# Mutating a nanobody against a DUF1573 domain-containing protein

The target is a DUF1573 domain-containing protein from Mucilaginibacter terrenus: MKLIICLLLFSMCSCGVQNTPILLYRSKGIPLIVTKQKISLKQGCHVDIVLKNTGLSALRKVFVDVNYYDASGYYIITTRSNIIDCLKPGQIASFATSAIISDTEPISKALVIPGLM

The starting nanobody, numbered sequentially like the target: EVQLVESGGGLVRAGGSLRLSCAASLRTSPDTTYAMGWFRQDPGKEREFVAAIGMYRGITSYPDSVKGRFTISKDNARNAVYLQMNNLKPEDTAVYYCAVFLHRYGSDEPDQYWGQGTQVTVSS

Every structure and binding effect here is computed rather than measured.

## Step 1: G54M and P110H

Q: The starting design is the first reference, or running best. Its G54 (CDR2) grazes target I76 and I77, and P110 (CDR3) rests on target Y75. What do methionine and histidine do?

A: The variant is a far poorer predicted binder, with no reliable pose. Either larger side chain may crowd the target's Y75–I77 stretch.

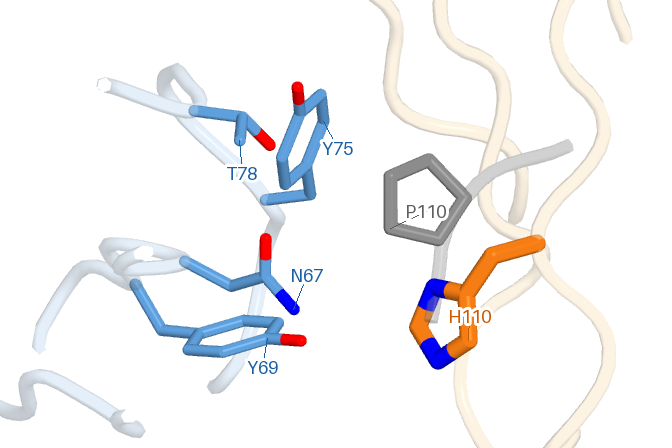
P110H, overlaid on the earlier pose near target N67, Y69, Y75 and T78, with the old side chain gray, the new one orange and target residues blue. These views use one predicted model apiece and draw its polar contacts as dashes; the text counts only contacts that most of the models share.

## Step 2: M55W and Y105P

Q: Binder M55 (CDR2) has no consistent contact. Y105 (CDR3) hydrogen-bonds to the target's S72 backbone and lies against its G73 and Y74. How do the replacements fare?

A: They are far inferior by the score, and the placement is uncertain. Proline might distort CDR3, though tryptophan could also be responsible.

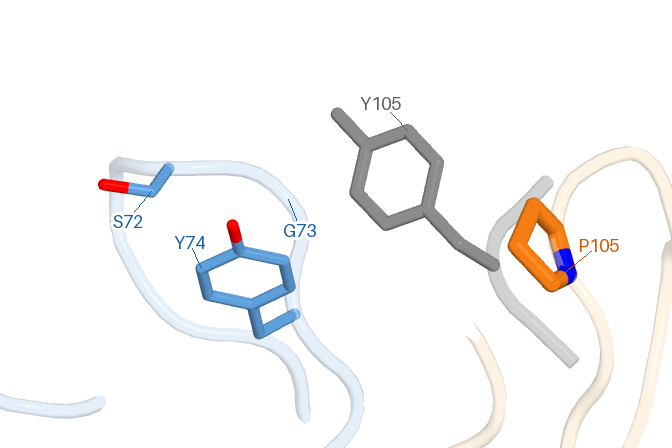
Y105P beside target S72, G73 and Y74.

## Step 3: P30L, A35D and I59D

Q: In CDR1, P30 brushes target Y74 and A35 sits on target Y75 and I77. I59 (CDR2) touches target I76. What follows from a leucine and two aspartates?

A: A much poorer predicted binder results, without a dependable pose. Burying charges against hydrophobic side chains is probably costly.

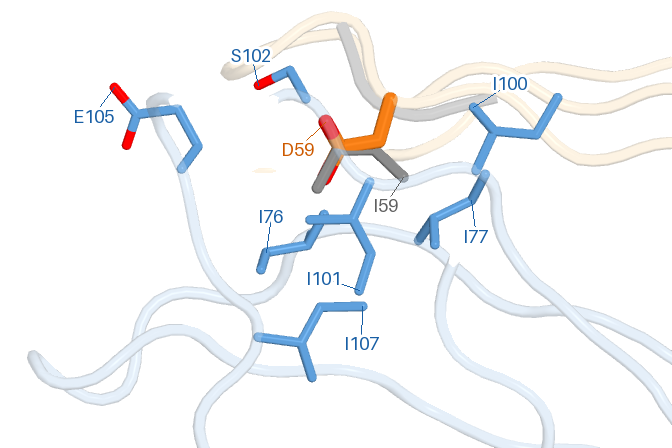
I59D, overlaid on the earlier pose near target I76, I77, I101 and I107.

## Step 4: T33A and Y34I

Q: In CDR1, T33 hydrogen-bonds to the target's Y75 backbone, while Y34 only skims that residue. What happens when both become aliphatic?

A: By the score, the pair is far inferior, and no convincing pose emerges. Losing the threonine hydroxyl is a plausible cause, but it is not tested alone.

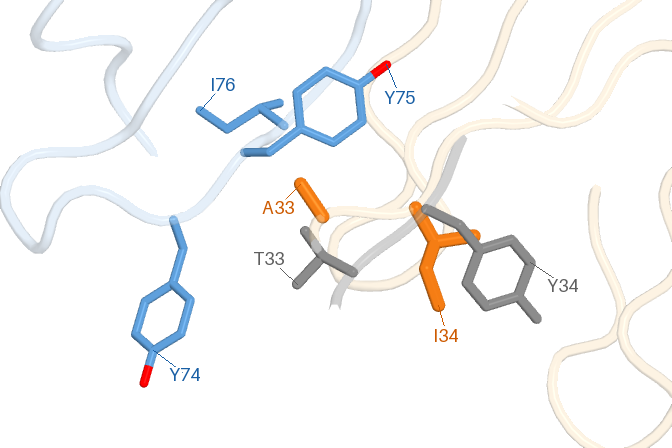
T33A and Y34I, overlaid on the earlier pose near target Y74, Y75 and I76.

## Step 5: A52Q and R57H

Q: In CDR2, A52 touches target I77, while R57 lies against target I76 and forms salt bridges with target D70 and E105. How do glutamine and histidine compare?

A: They make a far poorer predicted binder. Q52 bonds to the target's T78 backbone, and H57 replaces the salt bridges with hydrogen bonds. Binder Y56 and F101 lose contact with target Y74 and T78, respectively, so the extra bulk at 52 may disturb the fit.

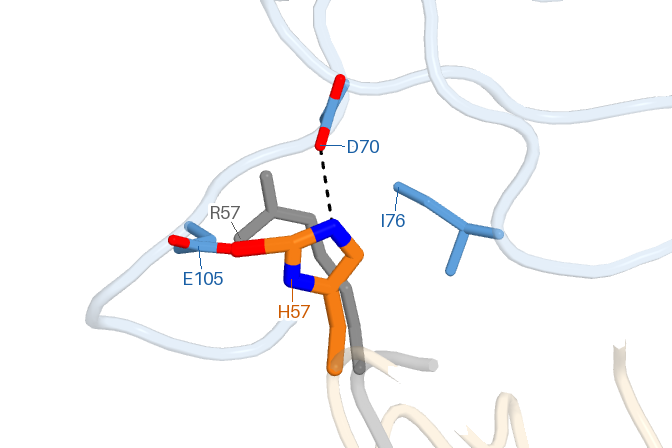
R57H with target D70, I76 and E105.

## Step 6: Y34H and I59L

Q: Binder Y34 scarcely meets target Y75, and I59 leans on target I76. What is the effect of these mutations?

A: The score is about level, so the reference stays. H34 remains peripheral, while L59 adds target I101, E105 and I107 to its neighbors. Leucine seems to preserve the hydrophobic fit without improving it.

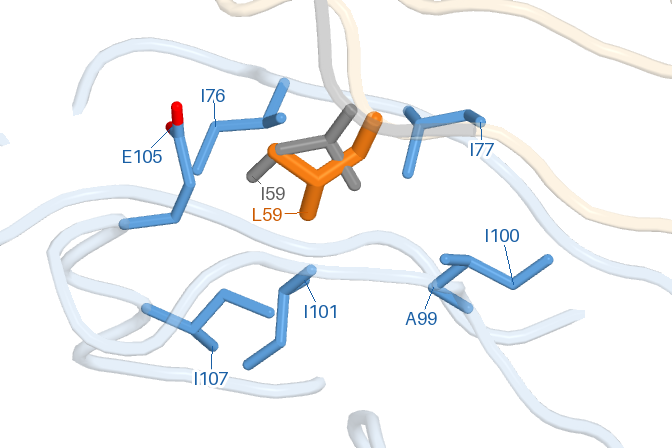
I59L among target I76, I101, E105 and I107.

## Step 7: S61R, S107M and E109G

Q: S61 (CDR2) hydrogen-bonds to the target's S98 backbone. In CDR3, S107 grazes target Y69 and E109 touches target I113. How does this trio fare?

A: It is far inferior by the score and has no trustworthy pose. Arginine may be too long for serine's place beside the target strand, though the other mutations could contribute.

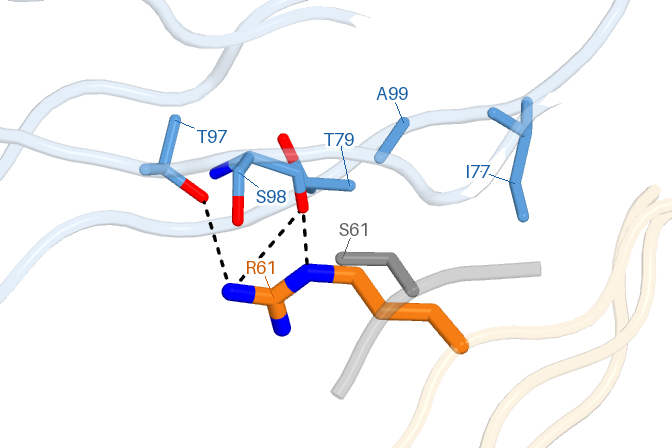
S61R near target I77, T79 and S98.

## Step 8: A35S and Y105K

Q: Binder A35 contacts target Y75 and I77, and Y105 contacts the target's S72–Y74 loop. What do serine and lysine bring?

A: This is a better predicted binder and becomes the reference. S35 keeps alanine's contacts and adds a hydrogen bond to target Y75, while K105 reproduces tyrosine's contacts. The small added hydroxyl is the likelier source of the gain.

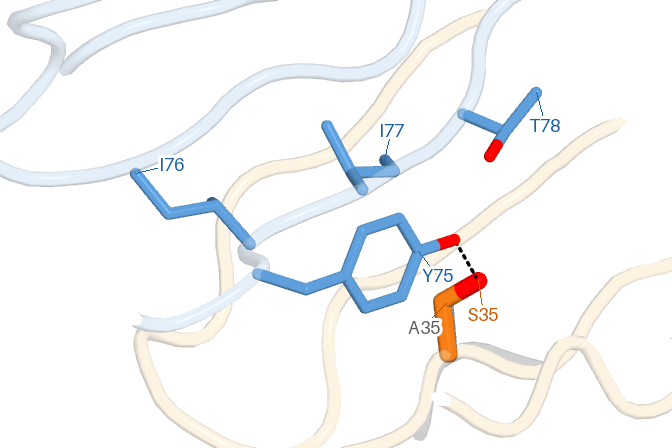
A35S beside target Y75, I76, I77 and T78.

## Step 9: R57Y and K105Y

Q: Binder R57 now forms a salt bridge with target D70 and touches target I76 and P106. K105 lies along the target's S72–Y74 loop. What do two tyrosines do?

A: The variant is superior by the score, and both mutations carry forward. Y57 hydrogen-bonds to target D70 and keeps the other contacts, while the restored Y105 also presses on target S72. Either ring may help, although binder Y56 loses target Y74.

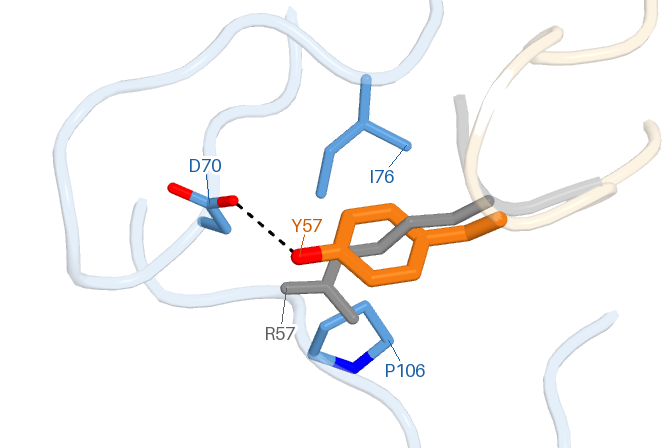
R57Y with target D70, I76 and P106.

## Step 10: G54S and G58L

Q: In CDR2, G54 hardly reaches target I76 and I77, and G58 has no lasting contact. What comes of giving both side chains?

A: Predicted binding is essentially unchanged, and the reference stands. S54 bonds to the target's I76 backbone. L58 pairs backbones with target S102 and touches target D103. Binder I59 moves from target I76 to I77. The contacts do not explain why these additions yield no gain.

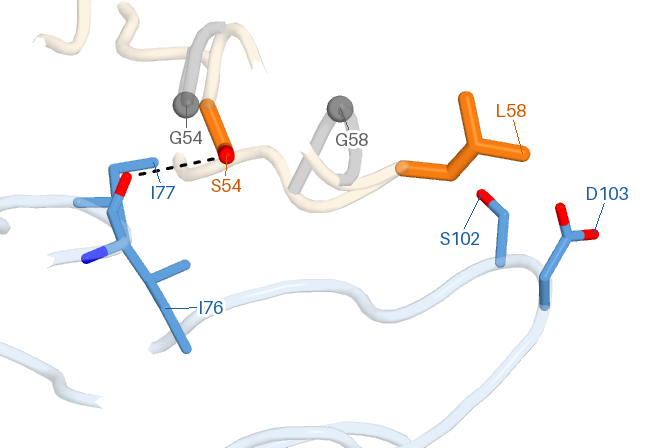
G58L and G54S with target I76, I77, S102 and D103.

## Step 11: S61E and P110H

Q: Binder S61 touches target T79 and bonds to the target's S98 backbone, while P110 rests on target Y75. How do glutamate and histidine fare?

A: The result is a far poorer predicted binder whose pose is unreliable. Long residues of either charge at 61, and histidine at 110, appear only in failing combinations. This suggests tight sites without isolating either.

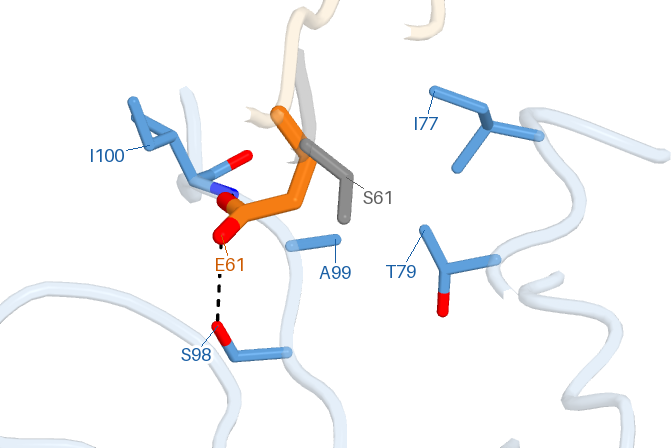
S61E near target T79, S98 and I100.

## Step 12: G54D and F101L

Q: Binder G54 lies just within reach of target I76 and I77, and F101 (CDR3) sits against target T78. What do these mutations change?

A: The score marks the variant as far inferior, with no credible pose. Aspartate may suit the two isoleucines badly, and leucine may leave a gap where the ring was.

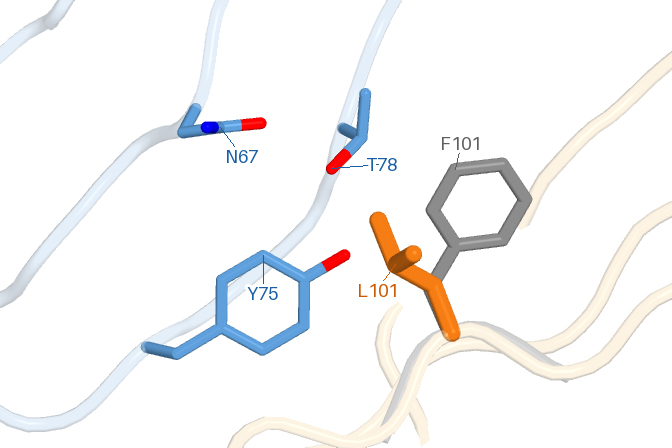
F101L, overlaid on the earlier pose near target N67, Y75 and T78.

## Step 13: G54S, Y57R and G58L

Q: Binder G54 and G58 make little or no contact. Y57 bonds to target D70 and touches target I76 and P106. What happens when all three change?

A: A better predicted binder emerges and becomes the reference. S54 and L58 again bond to the target backbone. R57 forms a salt bridge with target D103 and bonds to the backbone of target E105 and P106, while binder Y56 takes over the bond to target D70.

Only position 57 differs from step 10, so arginine is favored in this setting. Since it gave way to tyrosine in step 9, its value probably depends on the remodelled loop.

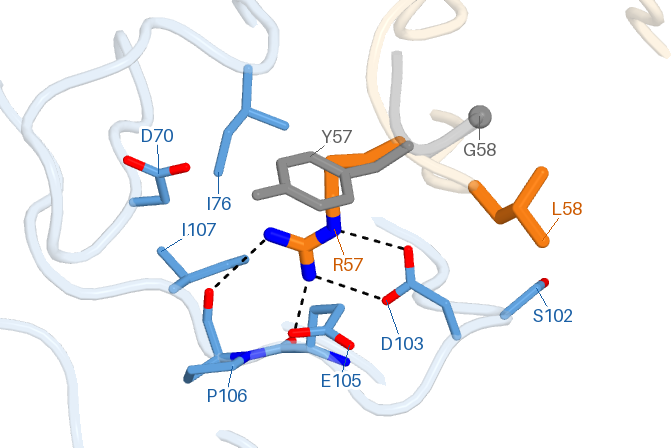
Y57R and G58L with target D70, S102, D103, E105 and P106.

## Step 14: S35T, A52F and S54H

Q: Binder S35 bonds to target Y75, A52 touches target I77, and S54 bonds to the target's I76 backbone. What do larger residues do here?

A: They are far inferior by the score, and the pose shifts. T35 loses the hydrogen bond, F52 reaches target P21, and H54 bonds to the target's Y75 backbone, which binder T33 releases. The added bulk probably displaces the nanobody.

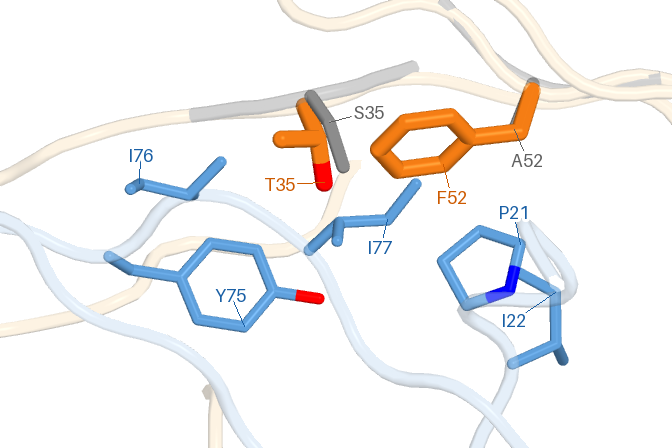
A52F and S35T near target P21, Y75 and I77, with the old binder overlaid on the new pose.

## Step 15: S35A, R57Y and L58G

Q: Binder S35 bonds to target Y75, while R57 and L58 engage the target's S102–P106 loop. What follows from returning to earlier residues?

A: This gives a much poorer predicted binder. A35 cannot form the side-chain bond, and G58 loses contact. Y57 bonds to target D70 in place of binder Y56 and lacks the salt bridge. These combined losses probably explain the drop.

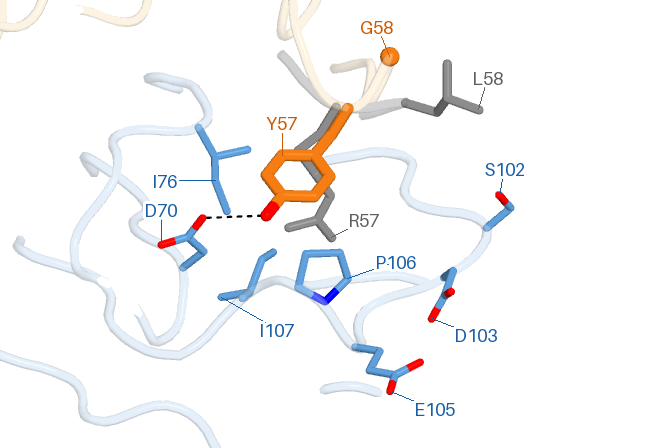
R57Y and L58G with target D70, S102, D103 and P106.

## Step 16: R57N, I59V and D108E

Q: Binder R57 pairs with target D103, I59 nestles among target I77, I101 and I107, and D108 (CDR3) pairs with target R26. How do the replacements compare?

A: By the score they are inferior. E108 gains a salt bridge to target K28, but N57 reaches only target E105, V59 loses target I107, and binder L58 lets go of target S102. The weakened CDR2 network likely outweighs the new charge pair.

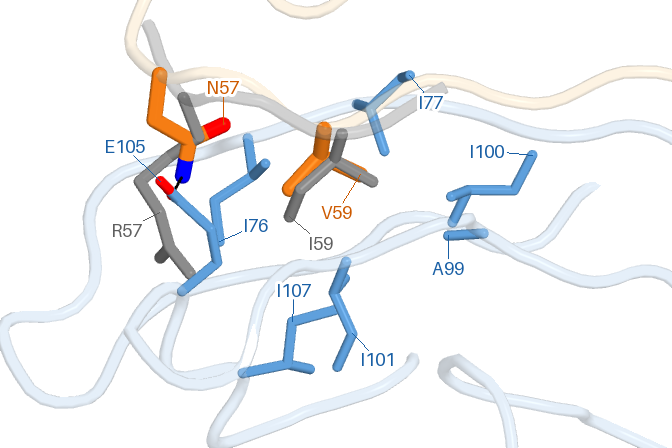
I59V and R57N with target I76, I77, I101, E105 and I107.

## Step 17: Y34D and Y56F

Q: Binder Y34 grazes target Y75 and I76. Y56 (CDR2) bonds to target D70 and touches target Y74 and I76. What do aspartate and phenylalanine do?

A: The variant is a poorer predicted binder, so the reference remains. D34 stays peripheral, F56 keeps only target Y74, and binder R57 turns from target E105 toward D70. The missing hydroxyl at 56 is the likelier cause.

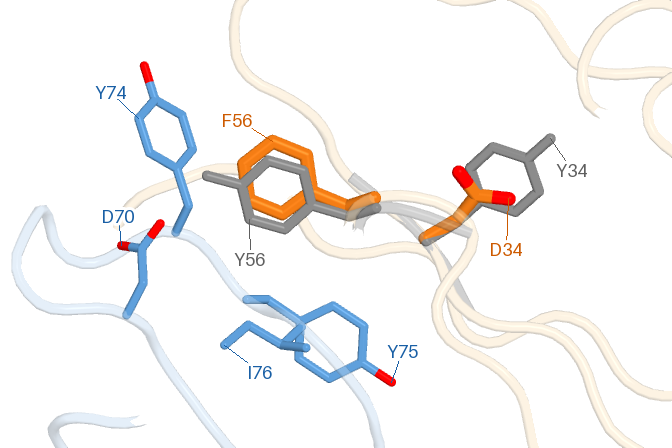
Y56F and Y34D with target D70, Y74, Y75 and I76.

## The resulting design

The best design comes from step 13 and differs from the start by A35S, G54S and G58L. It is a far better predicted binder than the start, with a confidently modelled interface.

Its sequence is: EVQLVESGGGLVRAGGSLRLSCAASLRTSPDTTYSMGWFRQDPGKEREFVAAISMYRLITSYPDSVKGRFTISKDNARNAVYLQMNNLKPEDTAVYYCAVFLHRYGSDEPDQYWGQGTQVTVSS

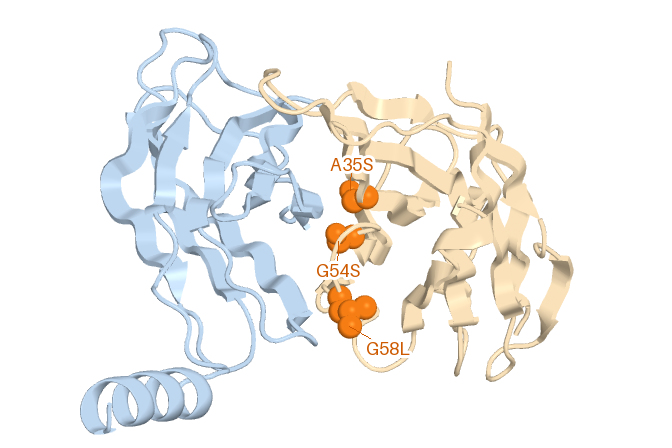
The final complex, with the target pale blue, the binder pale orange and side chains that differ from the start shown as orange spheres.

## What this target wants

Along the target's Y75–I77 stretch, the predictions favor small binder residues: alanine at 52, and hydrogen-bonding hydroxyls from T33, S35 and S54. F101 and P110 also cover target Y75, while Y105 lines the neighboring loop.

In CDR2, they favor Y56 for target D70, and R57 together with S54 and L58, the arginine and leucine holding the target's acidic S102–P106 loop. Position 59 suits isoleucine or, in the starting context, leucine. T60 and S61 bond to the target backbone at I100 and S98. At the edges, acidic binder residues E46, D108 and E109 meet target K61, R26 and K28.

The predictions argue against bulk at binder positions 35, 52 and 54, aspartate beside the hydrophobic patch, long charged residues at 61, proline at 105, histidine at 110, and removing the hydroxyls at 33 and 56. These mutations were all tested in combinations, so each warning is an inference.